The target was a bacterial flavin reductase, and the binder was a nanobody (VHH).

Target sequence: MFTDLNLNKFDESVFHLIGKQWMLITAGTSDSFNSMTASWGGFGFLWNMPVAFIFIRPQRFTKEFVEKNDFFTLTFFEKKHKNKLTFSGSHSGRDYDKVKETGLNPVETNLGNIYFNEARLVFECKKLYFDDLKPDHFLDRLISRNYPNEDYHRMFVGKIVNGLIRE

Starting nanobody: QVQLVESGGGMVQPGGSLRLSCAASGFTINNYLMSWVRRAPGKGPEWVSTIYAKIDSTSYADSVKGRFTISRDNAKNTLYLQMNSLKPEDTALYYCARRNPGPVELLSWHWGQGTQVTVSS

Predicted structure:
């Protein structure tokens, strides 16, 4: 059962949440949505509001959905669902019906956005800003090793407008 | 019982203004995604504008951006559509609609009866 998350009392490690548990980034509506697994990102406070930072490579199908929609969601799962995140991170929504293949149950929020019933934690984000990572701005040359195909991430910043947590 | 009752339609000249109202009962309007949808003679439904639950976010169809403003008054439990710079192509029956969110396979809308807007010389 989901309850509203108080962001001011949120005390889980972002490094564990994103870097170890991973998240799904979802954008779109009930008629058309797409998700991808992400292990890079962040949460912070910017422009006097709680924000999420997400990073999407140009070839990811979900990028098109994040660009076309005003919102995206970030969902986190318990360990028993990790194989579903592995599938979503290794397969394109262009080629697979990820909902059918993973068995995740999509749910529409009161803002018309999509998350999954199996999630433990949900952040609903309104897109505020985007910018592309630029290789001539990498001050540590080793960062370029993450981009052998020059597929630099687009960063999106979203205001966290709602949070849900499962008891 | 959920009810949506639209009002404020009428006949207006091109360039004129109207404000539509949608009185809601049986639920708290601020807790739901609310939309205006219109149906012109001989055409299917066309989405006009949306206001999102609890936040001050709105969205508009390209055909009405800059001319129409959706808003709500939570004290009166009423949704509004301010329509400025009206054109003959805005002539339609305008519906207020409430989204019923949740599991994607169970999604639906509640509709009002509509209010007629006619823009002509």
């Amino acid at each position: 059962m989901f309850t509203d998350l108080n962001l001011n009392k949120f005390d889980e490690s972002v490094f564990h949440l994103i870097g170890k548990q991973w998240m799904l980034i979802t954008a779109g509506t009930s008629d058309s949505f797409n998700s991808m697994t992400a292990s890079w990102g962040g949460f912070g406070f910017l422009w006097n509001m709680p924000v999420a930072f997400i990073f999407i490579r140009p070839q990811r199908f979900t990028k098109e959905f994040v660009e076309k929609n005003d919102f995206f969601t970030l969902t986190f799962f318990e360990k028993k669902h990790k194989n579903k995140l592995t599938f979503s991170g290794s397969h394109s929504g262009r080629d697979y019906d990820k909902v059918k293949e993973t068995g995740l149950n999509p749910v529409e929020t009161n803002l018309g956005n999509i998350y999954f019933n199996e999630a433990r934690l949900v952040f609903e984000c309104k897109k505020l800003y985007f910018d592309d990572l630029k290789p001539d701005h990498f001050l540590d040359r080793l960062i370029s090793r993450n981009y052998p195909n020059e597929d630099y991430h687009r960063m999106f910043v979203g205001k966290i407008v709602n949070g849900l947590i499962r008891e | 019982q959920v009810q949506l009752v639209e009002s404020g339609g009428g006949m207006v000249q091109p360039g004129g203004s109207l404000r539509l109202s949608c009185a809601a009962s049986g639920f708290t309007i601020n807790n739901y995604l609310m939309s205006w949808v219109r149906r012109a003679p001989g055409k299917g439904p066309e989405w006009v504008s949306t206001i999102y639950a609890k936040i001050d976010s709105t969205s508009y169809a390209d055909s009405v951006k800059g001319r129409f403003t959706i808003s709500r008054d939570n004290a009166k439990n009423t949704l509004y559509l301010q329509m400025n710079s009206l054109k003959p192509e805005d002539t339609a029956l305008y519906y207020c609609a409430r989204r019923n969110p949740g599991p994607v396979e169970l999604l639906s809308w509640h509709w009002g009866q509509g209010t007629q807007v006619t823009v002509s010389s």

The site on the target comprised the strand residues Phe71, Pro106 to Thr109, Gly112, Ile114, Lys126 and Asn162, and the loop residues Ser30, Asp70, Asn110 and Leu111. Numbering ran sequentially along each chain, without an antibody scheme. All structures and changes in binding were computed predictions, not laboratory measurements.

## Variant 1

Val104 in the binder's CDR3 was changed to Lys. Its original contacts were unknown because the starting design had no reliable pose. The edit was predicted to weaken binding. The variant could not be placed reliably either, so the cause was unclear.

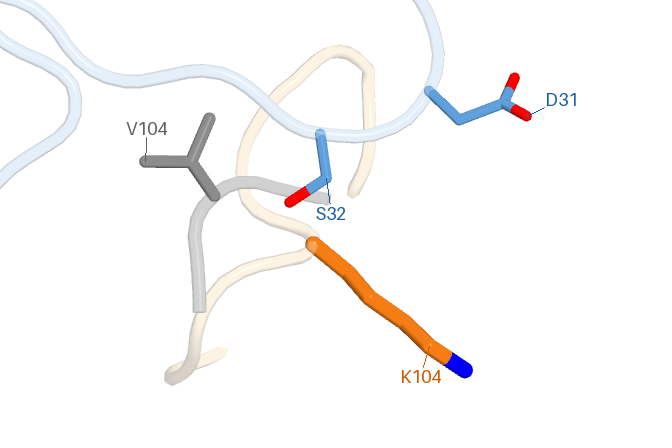
Val104 to Lys near target Asp31 and Ser32, with the old side chain gray, the new one orange and target residues blue. In every panel, a dashed line is a polar contact in that particular model; the text follows the consensus of the predictions, so the two can differ.

## Variant 2

The starting design, its contacts undefined, received two edits: Asn31 to Thr in CDR1 and Val104 to Pro in CDR3. Together they were predicted to weaken binding. The pose stayed uncertain, and neither edit could be blamed individually.

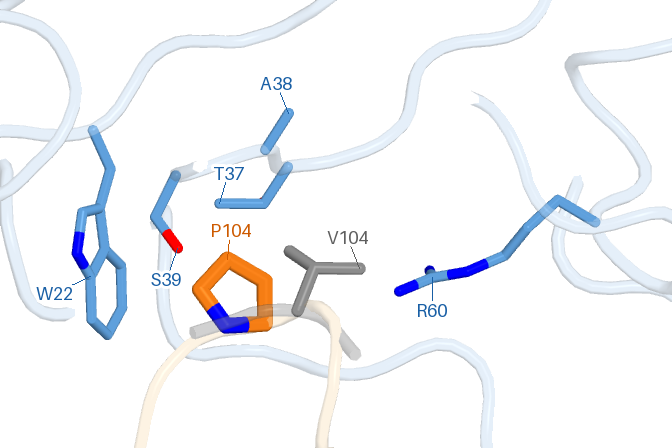
Val104 to Pro, with target Trp22, Thr37, Ala38, Ser39 and Arg60.

## Variant 3

Pro101 in CDR3, also without known partners, became Leu. Predicted binding weakened, and the starting design remained the current lead. Proline's rigid ring may have helped shape the loop, but there was no dependable pose to support that inference.

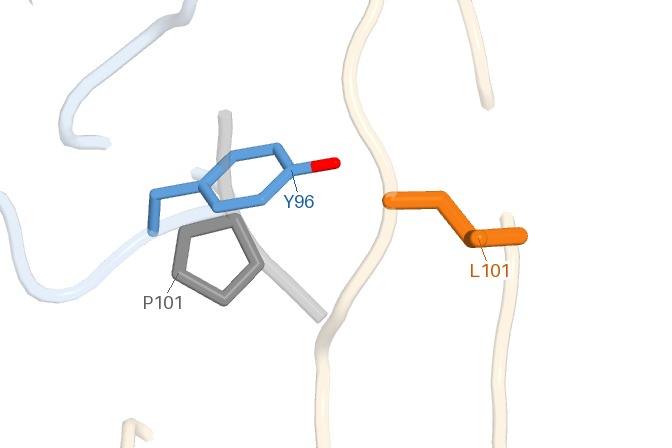
Pro101 to Leu, beside target Tyr96.

## Variant 4

Asn31 in CDR1, whose contacts were undefined, was changed to Gln. This was predicted to strengthen binding, and the variant became the current lead. The nanobody now took a credible pose, with Gln31 grazing target Asn110. The longer amide side chain may have offered better reach, although so faint a contact explained little.

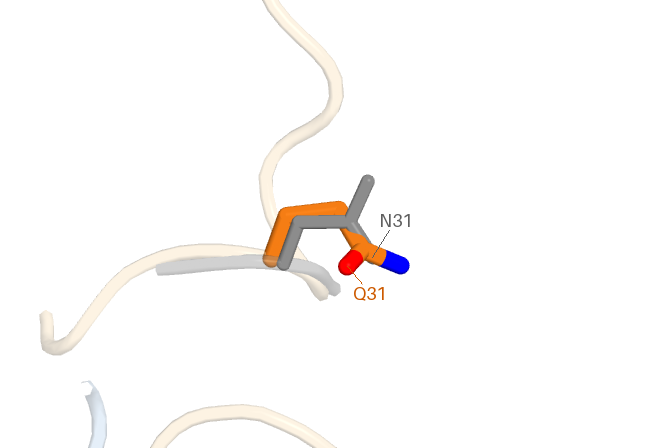
Asn31 to Gln, with no target residue close enough to draw.

## Variant 5

In CDR2, Lys54 had no consistent contact with the target and was replaced by Arg. Predicted binding strengthened, so the edit was carried forward. Arg54 lightly brushed target Leu111, Glu124, Val161 and Asn162. Its broad, positively charged guanidinium group may have reached this partly acidic patch more easily than lysine's amine, though no salt bridge appeared.

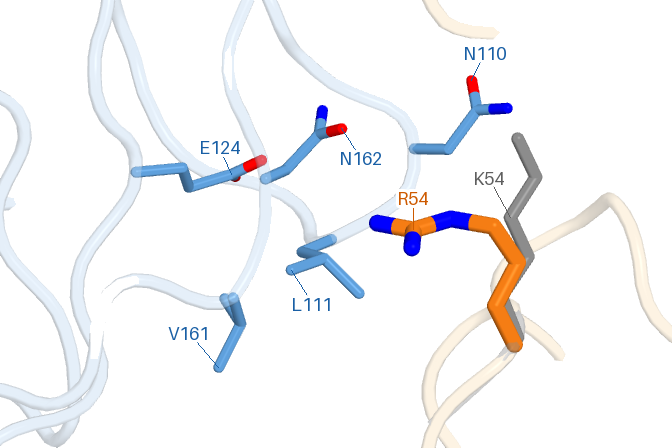
Lys54 to Arg, with target Asn110, Leu111, Glu124, Val161 and Asn162.

## Variant 6

Leu33 to Thr in CDR1 was combined with Ile55 to Leu in CDR2. Leu33 had skimmed target Asn110, Leu111 and Gly112, while Ile55 had rested against Phe71 and Leu111. The pair was predicted to weaken binding greatly and was dropped. No reliable pose remained. A smaller, more polar residue at 33 or altered branching at 55 could have disturbed the hydrophobic fit around Leu111, but the two effects were not separated.

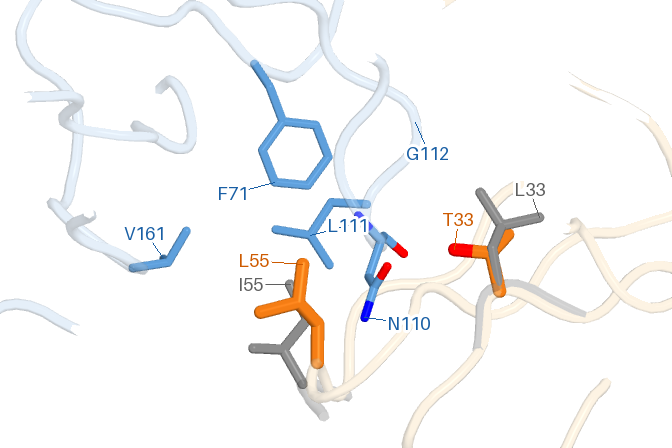
Leu33 to Thr and Ile55 to Leu, with target Phe71, Asn110, Leu111, Gly112 and Val161.

## Variant 7

Binder Arg54, in light contact with target Leu111, Glu124, Val161 and Asn162, was changed to Thr. The edit was predicted to weaken binding, and Arg stayed. The pose became uncertain. Since Arg had also outperformed Lys, its reach and shape probably mattered beyond positive charge alone.

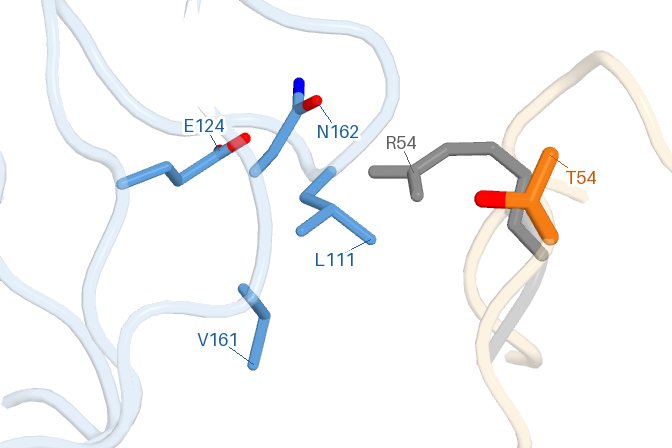
Arg54 to Thr, with target Leu111, Glu124, Val161 and Asn162.

## Variant 8

Leu107 in CDR3, which lay against target Glu108, was shortened to Ala. Binding was predicted to strengthen, making this the current lead. Ala107 only grazed target Ser30 and Glu108. Elsewhere, binder Pro101 settled against Glu108, and binder Gln31 lost a backbone hydrogen bond to Asn110. Removing a bulky hydrophobic group beside the charged glutamate may have let CDR3 seat better.

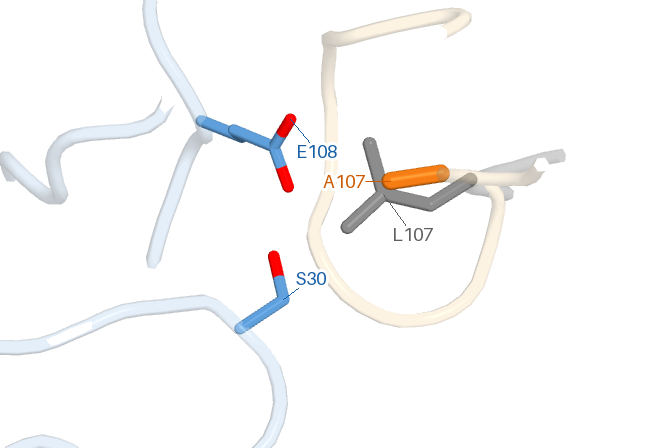
Leu107 to Ala, near target Ser30 and Glu108.

## Variant 9

Val104 in CDR3 became His. In the current lead, the valine nestled against target Ser30, Pro106 and Val107, and its backbone hydrogen-bonded to that of Pro106. Predicted binding weakened sharply, so Val was retained. The variant had no trustworthy pose. The larger, polar ring probably fitted poorly where the two backbones came so close.

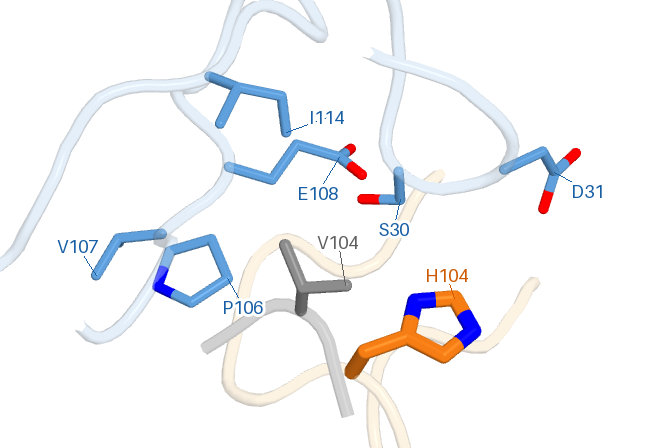
Val104 to His, with target Ser30, Asp31, Pro106, Val107, Glu108 and Ile114.

## Variant 10

Ser57 to His in CDR2 came with Glu105 to Lys in CDR3. Ser57 had made glancing contact with target Phe71 and Lys126, and Glu105 had no regular partner. The combination was predicted to strengthen binding, and both edits entered the current lead. His57 hydrogen-bonded to target Asp70 and pressed against Phe71 and Lys126, while Lys105 made no lasting contact. This suggested a role for His57, but the charge reversal at 105 could also have contributed.

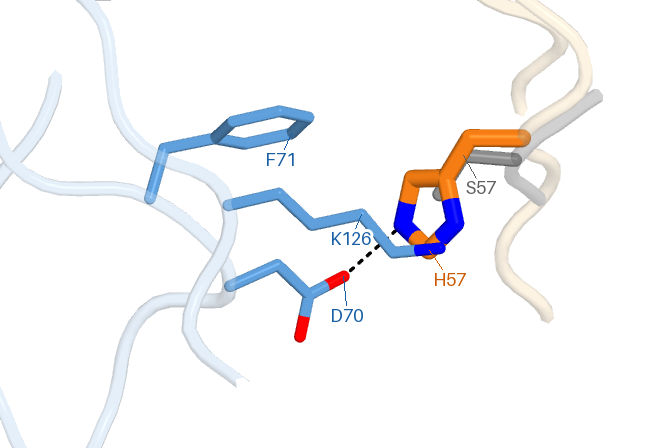
Ser57 to His, with target Asp70, Phe71 and Lys126.

## Variant 11

Arg99 in CDR3, which lay against target Glu108 and formed a salt bridge with it, was changed to Lys. This was predicted to weaken binding greatly and was not kept. The nanobody could no longer be placed with confidence. Lysine preserved the charge, so arginine's longer reach and flat array of hydrogen-bond donors were probably important.

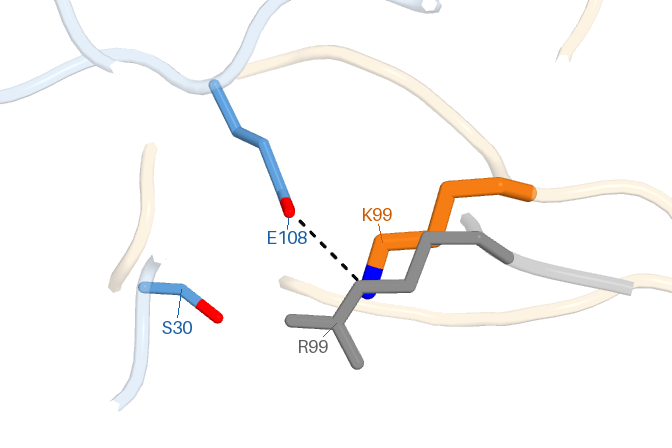
Arg99 to Lys, near target Ser30 and Glu108.

## Variant 12

Binder His57, hydrogen-bonded to target Asp70 and resting on Phe71 and Lys126, became Tyr. Predicted binding was much weaker, and His stayed. Tyr57 kept all those interactions and also leaned against Asp70, so the contacts did not explain the loss.

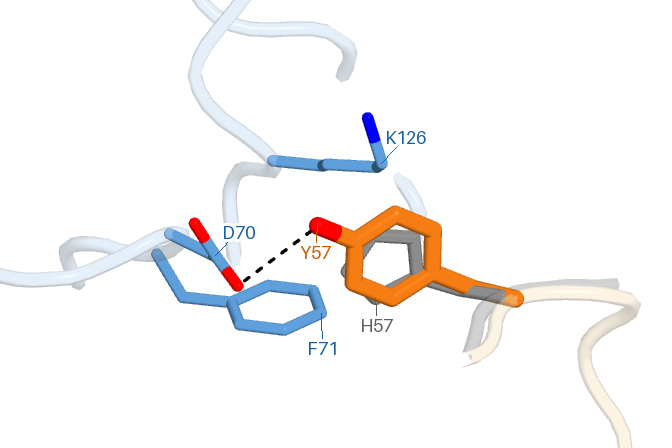
His57 to Tyr, with target Asp70, Phe71 and Lys126.

## Variant 13

Binder Arg99, the salt-bridge partner of target Glu108, was changed to Ile. A large weakening of binding was predicted, leaving the current lead unchanged. No dependable pose emerged. A branched hydrocarbon could not pair with the carboxylate, which fitted the inferred need for arginine's guanidinium group.

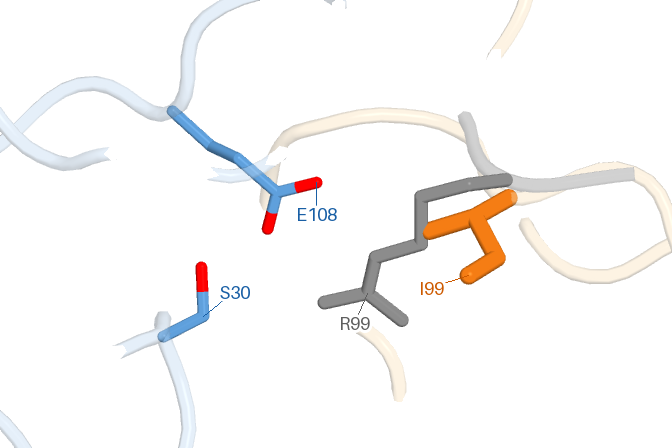
Arg99 to Ile, near target Ser30 and Glu108.

## Variant 14

The same Arg99, paired with target Glu108, was replaced by Ser. The edit was predicted to weaken binding severely and was discarded. The pose was again uncertain. Serine was polar, but presumably too short, and without the charge, to stand in for arginine.

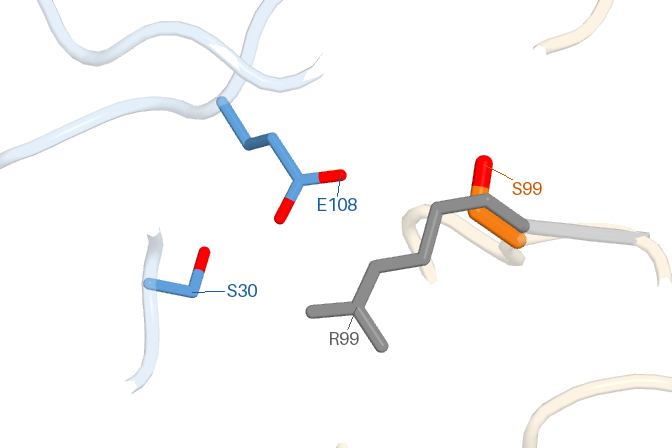
Arg99 to Ser, near target Ser30 and Glu108.

## Variant 15

Binder His57, which contacted target Asp70, Phe71 and Lys126, was changed to Leu. Predicted binding weakened greatly, so His was retained. Leu57 still sat against Phe71 and Lys126 but lacked the hydrogen bond to Asp70. That bond could not be the whole explanation, because Tyr had kept it and also fared poorly. Histidine's particular combination of size and polarity may have suited the position.

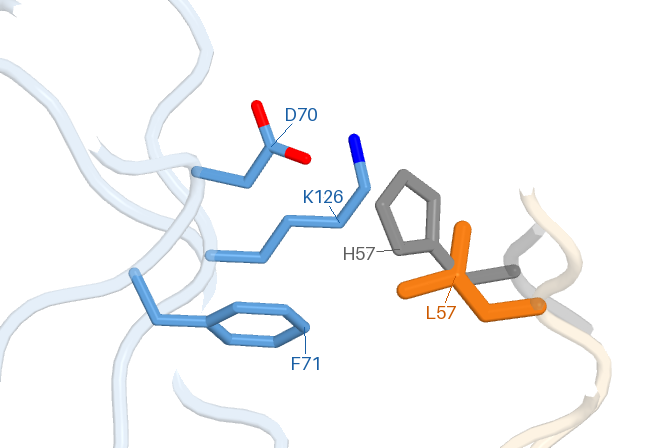
His57 to Leu, with target Asp70, Phe71 and Lys126.

## Variant 16

Tyr52 to Ile in CDR2 was combined with Arg99 to Gly in CDR3. Tyr52 had lain against target Phe71 and Leu111, and Arg99 had paired with Glu108. The edits were predicted to weaken binding greatly, and neither was kept. No reliable pose remained. Given the other edits at 99, losing Arg could have been enough, so the effect of Ile52 was unresolved.

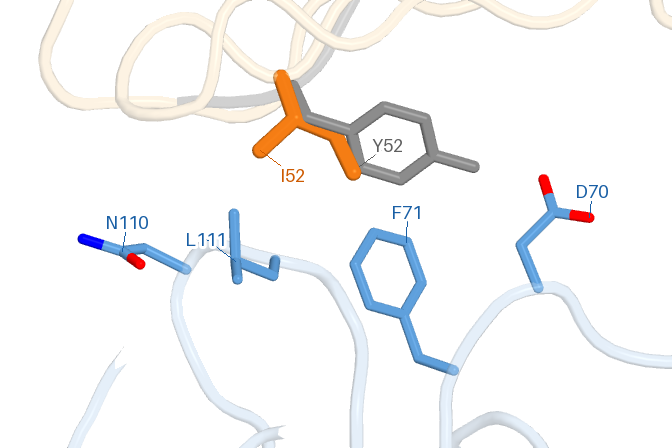
Tyr52 to Ile, with target Asp70, Phe71, Asn110 and Leu111.

## Final design

Variant 10 was the best overall, carrying Asn31 to Gln, Lys54 to Arg, Ser57 to His, Glu105 to Lys and Leu107 to Ala. It was predicted to bind far more strongly than the starting design, with moderate confidence in the modelled interface.

Final sequence: QVQLVESGGGMVQPGGSLRLSCAASGFTINQYLMSWVRRAPGKGPEWVSTIYARIDHTSYADSVKGRFTISRDNAKNTLYLQMNSLKPEDTALYYCARRNPGPVKLASWHWGQGTQVTVSS

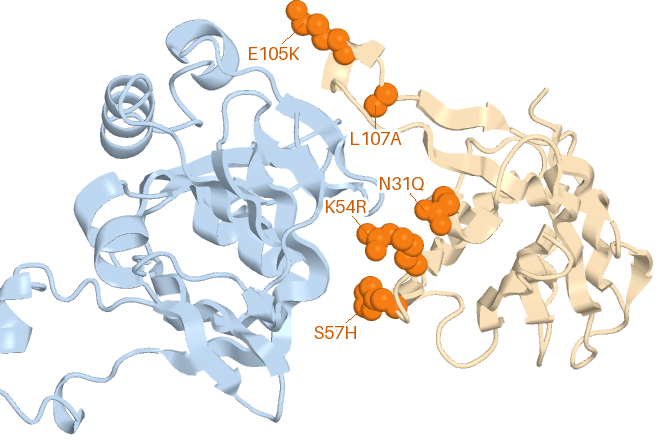
The final complex, with the target pale blue, the binder pale orange and side chains that differ from the start as orange spheres.

## What the predictions favored

In CDR3, the predictions favored Arg99 salt-bridged to target Glu108, and a compact, hydrophobic Val104 against Ser30, Pro106 and Val107. Binder Pro101 lay along target Glu108 to Asn110, while binder Gly102 and Val104 formed backbone hydrogen bonds with Glu108 and Pro106, respectively. At binder position 107, small Ala was preferred to Leu.

In CDR2, aromatic Tyr52 and aliphatic Ile55 covered the target's hydrophobic Phe71 and Leu111, and Ala53 met Asn110, though none was tested alone. His was favored at 57, where it combined packing with a hydrogen bond to target Asp70. At the interface's edges, the predictions preferred the binder's longer polar side chains, Arg54 and Gln31.

The clearest single edits to avoid were replacing Arg99, even with Lys, putting His at 104, and exchanging His57 for Tyr or Leu. Preserving a charge or a set of contacts was not enough to preserve predicted binding.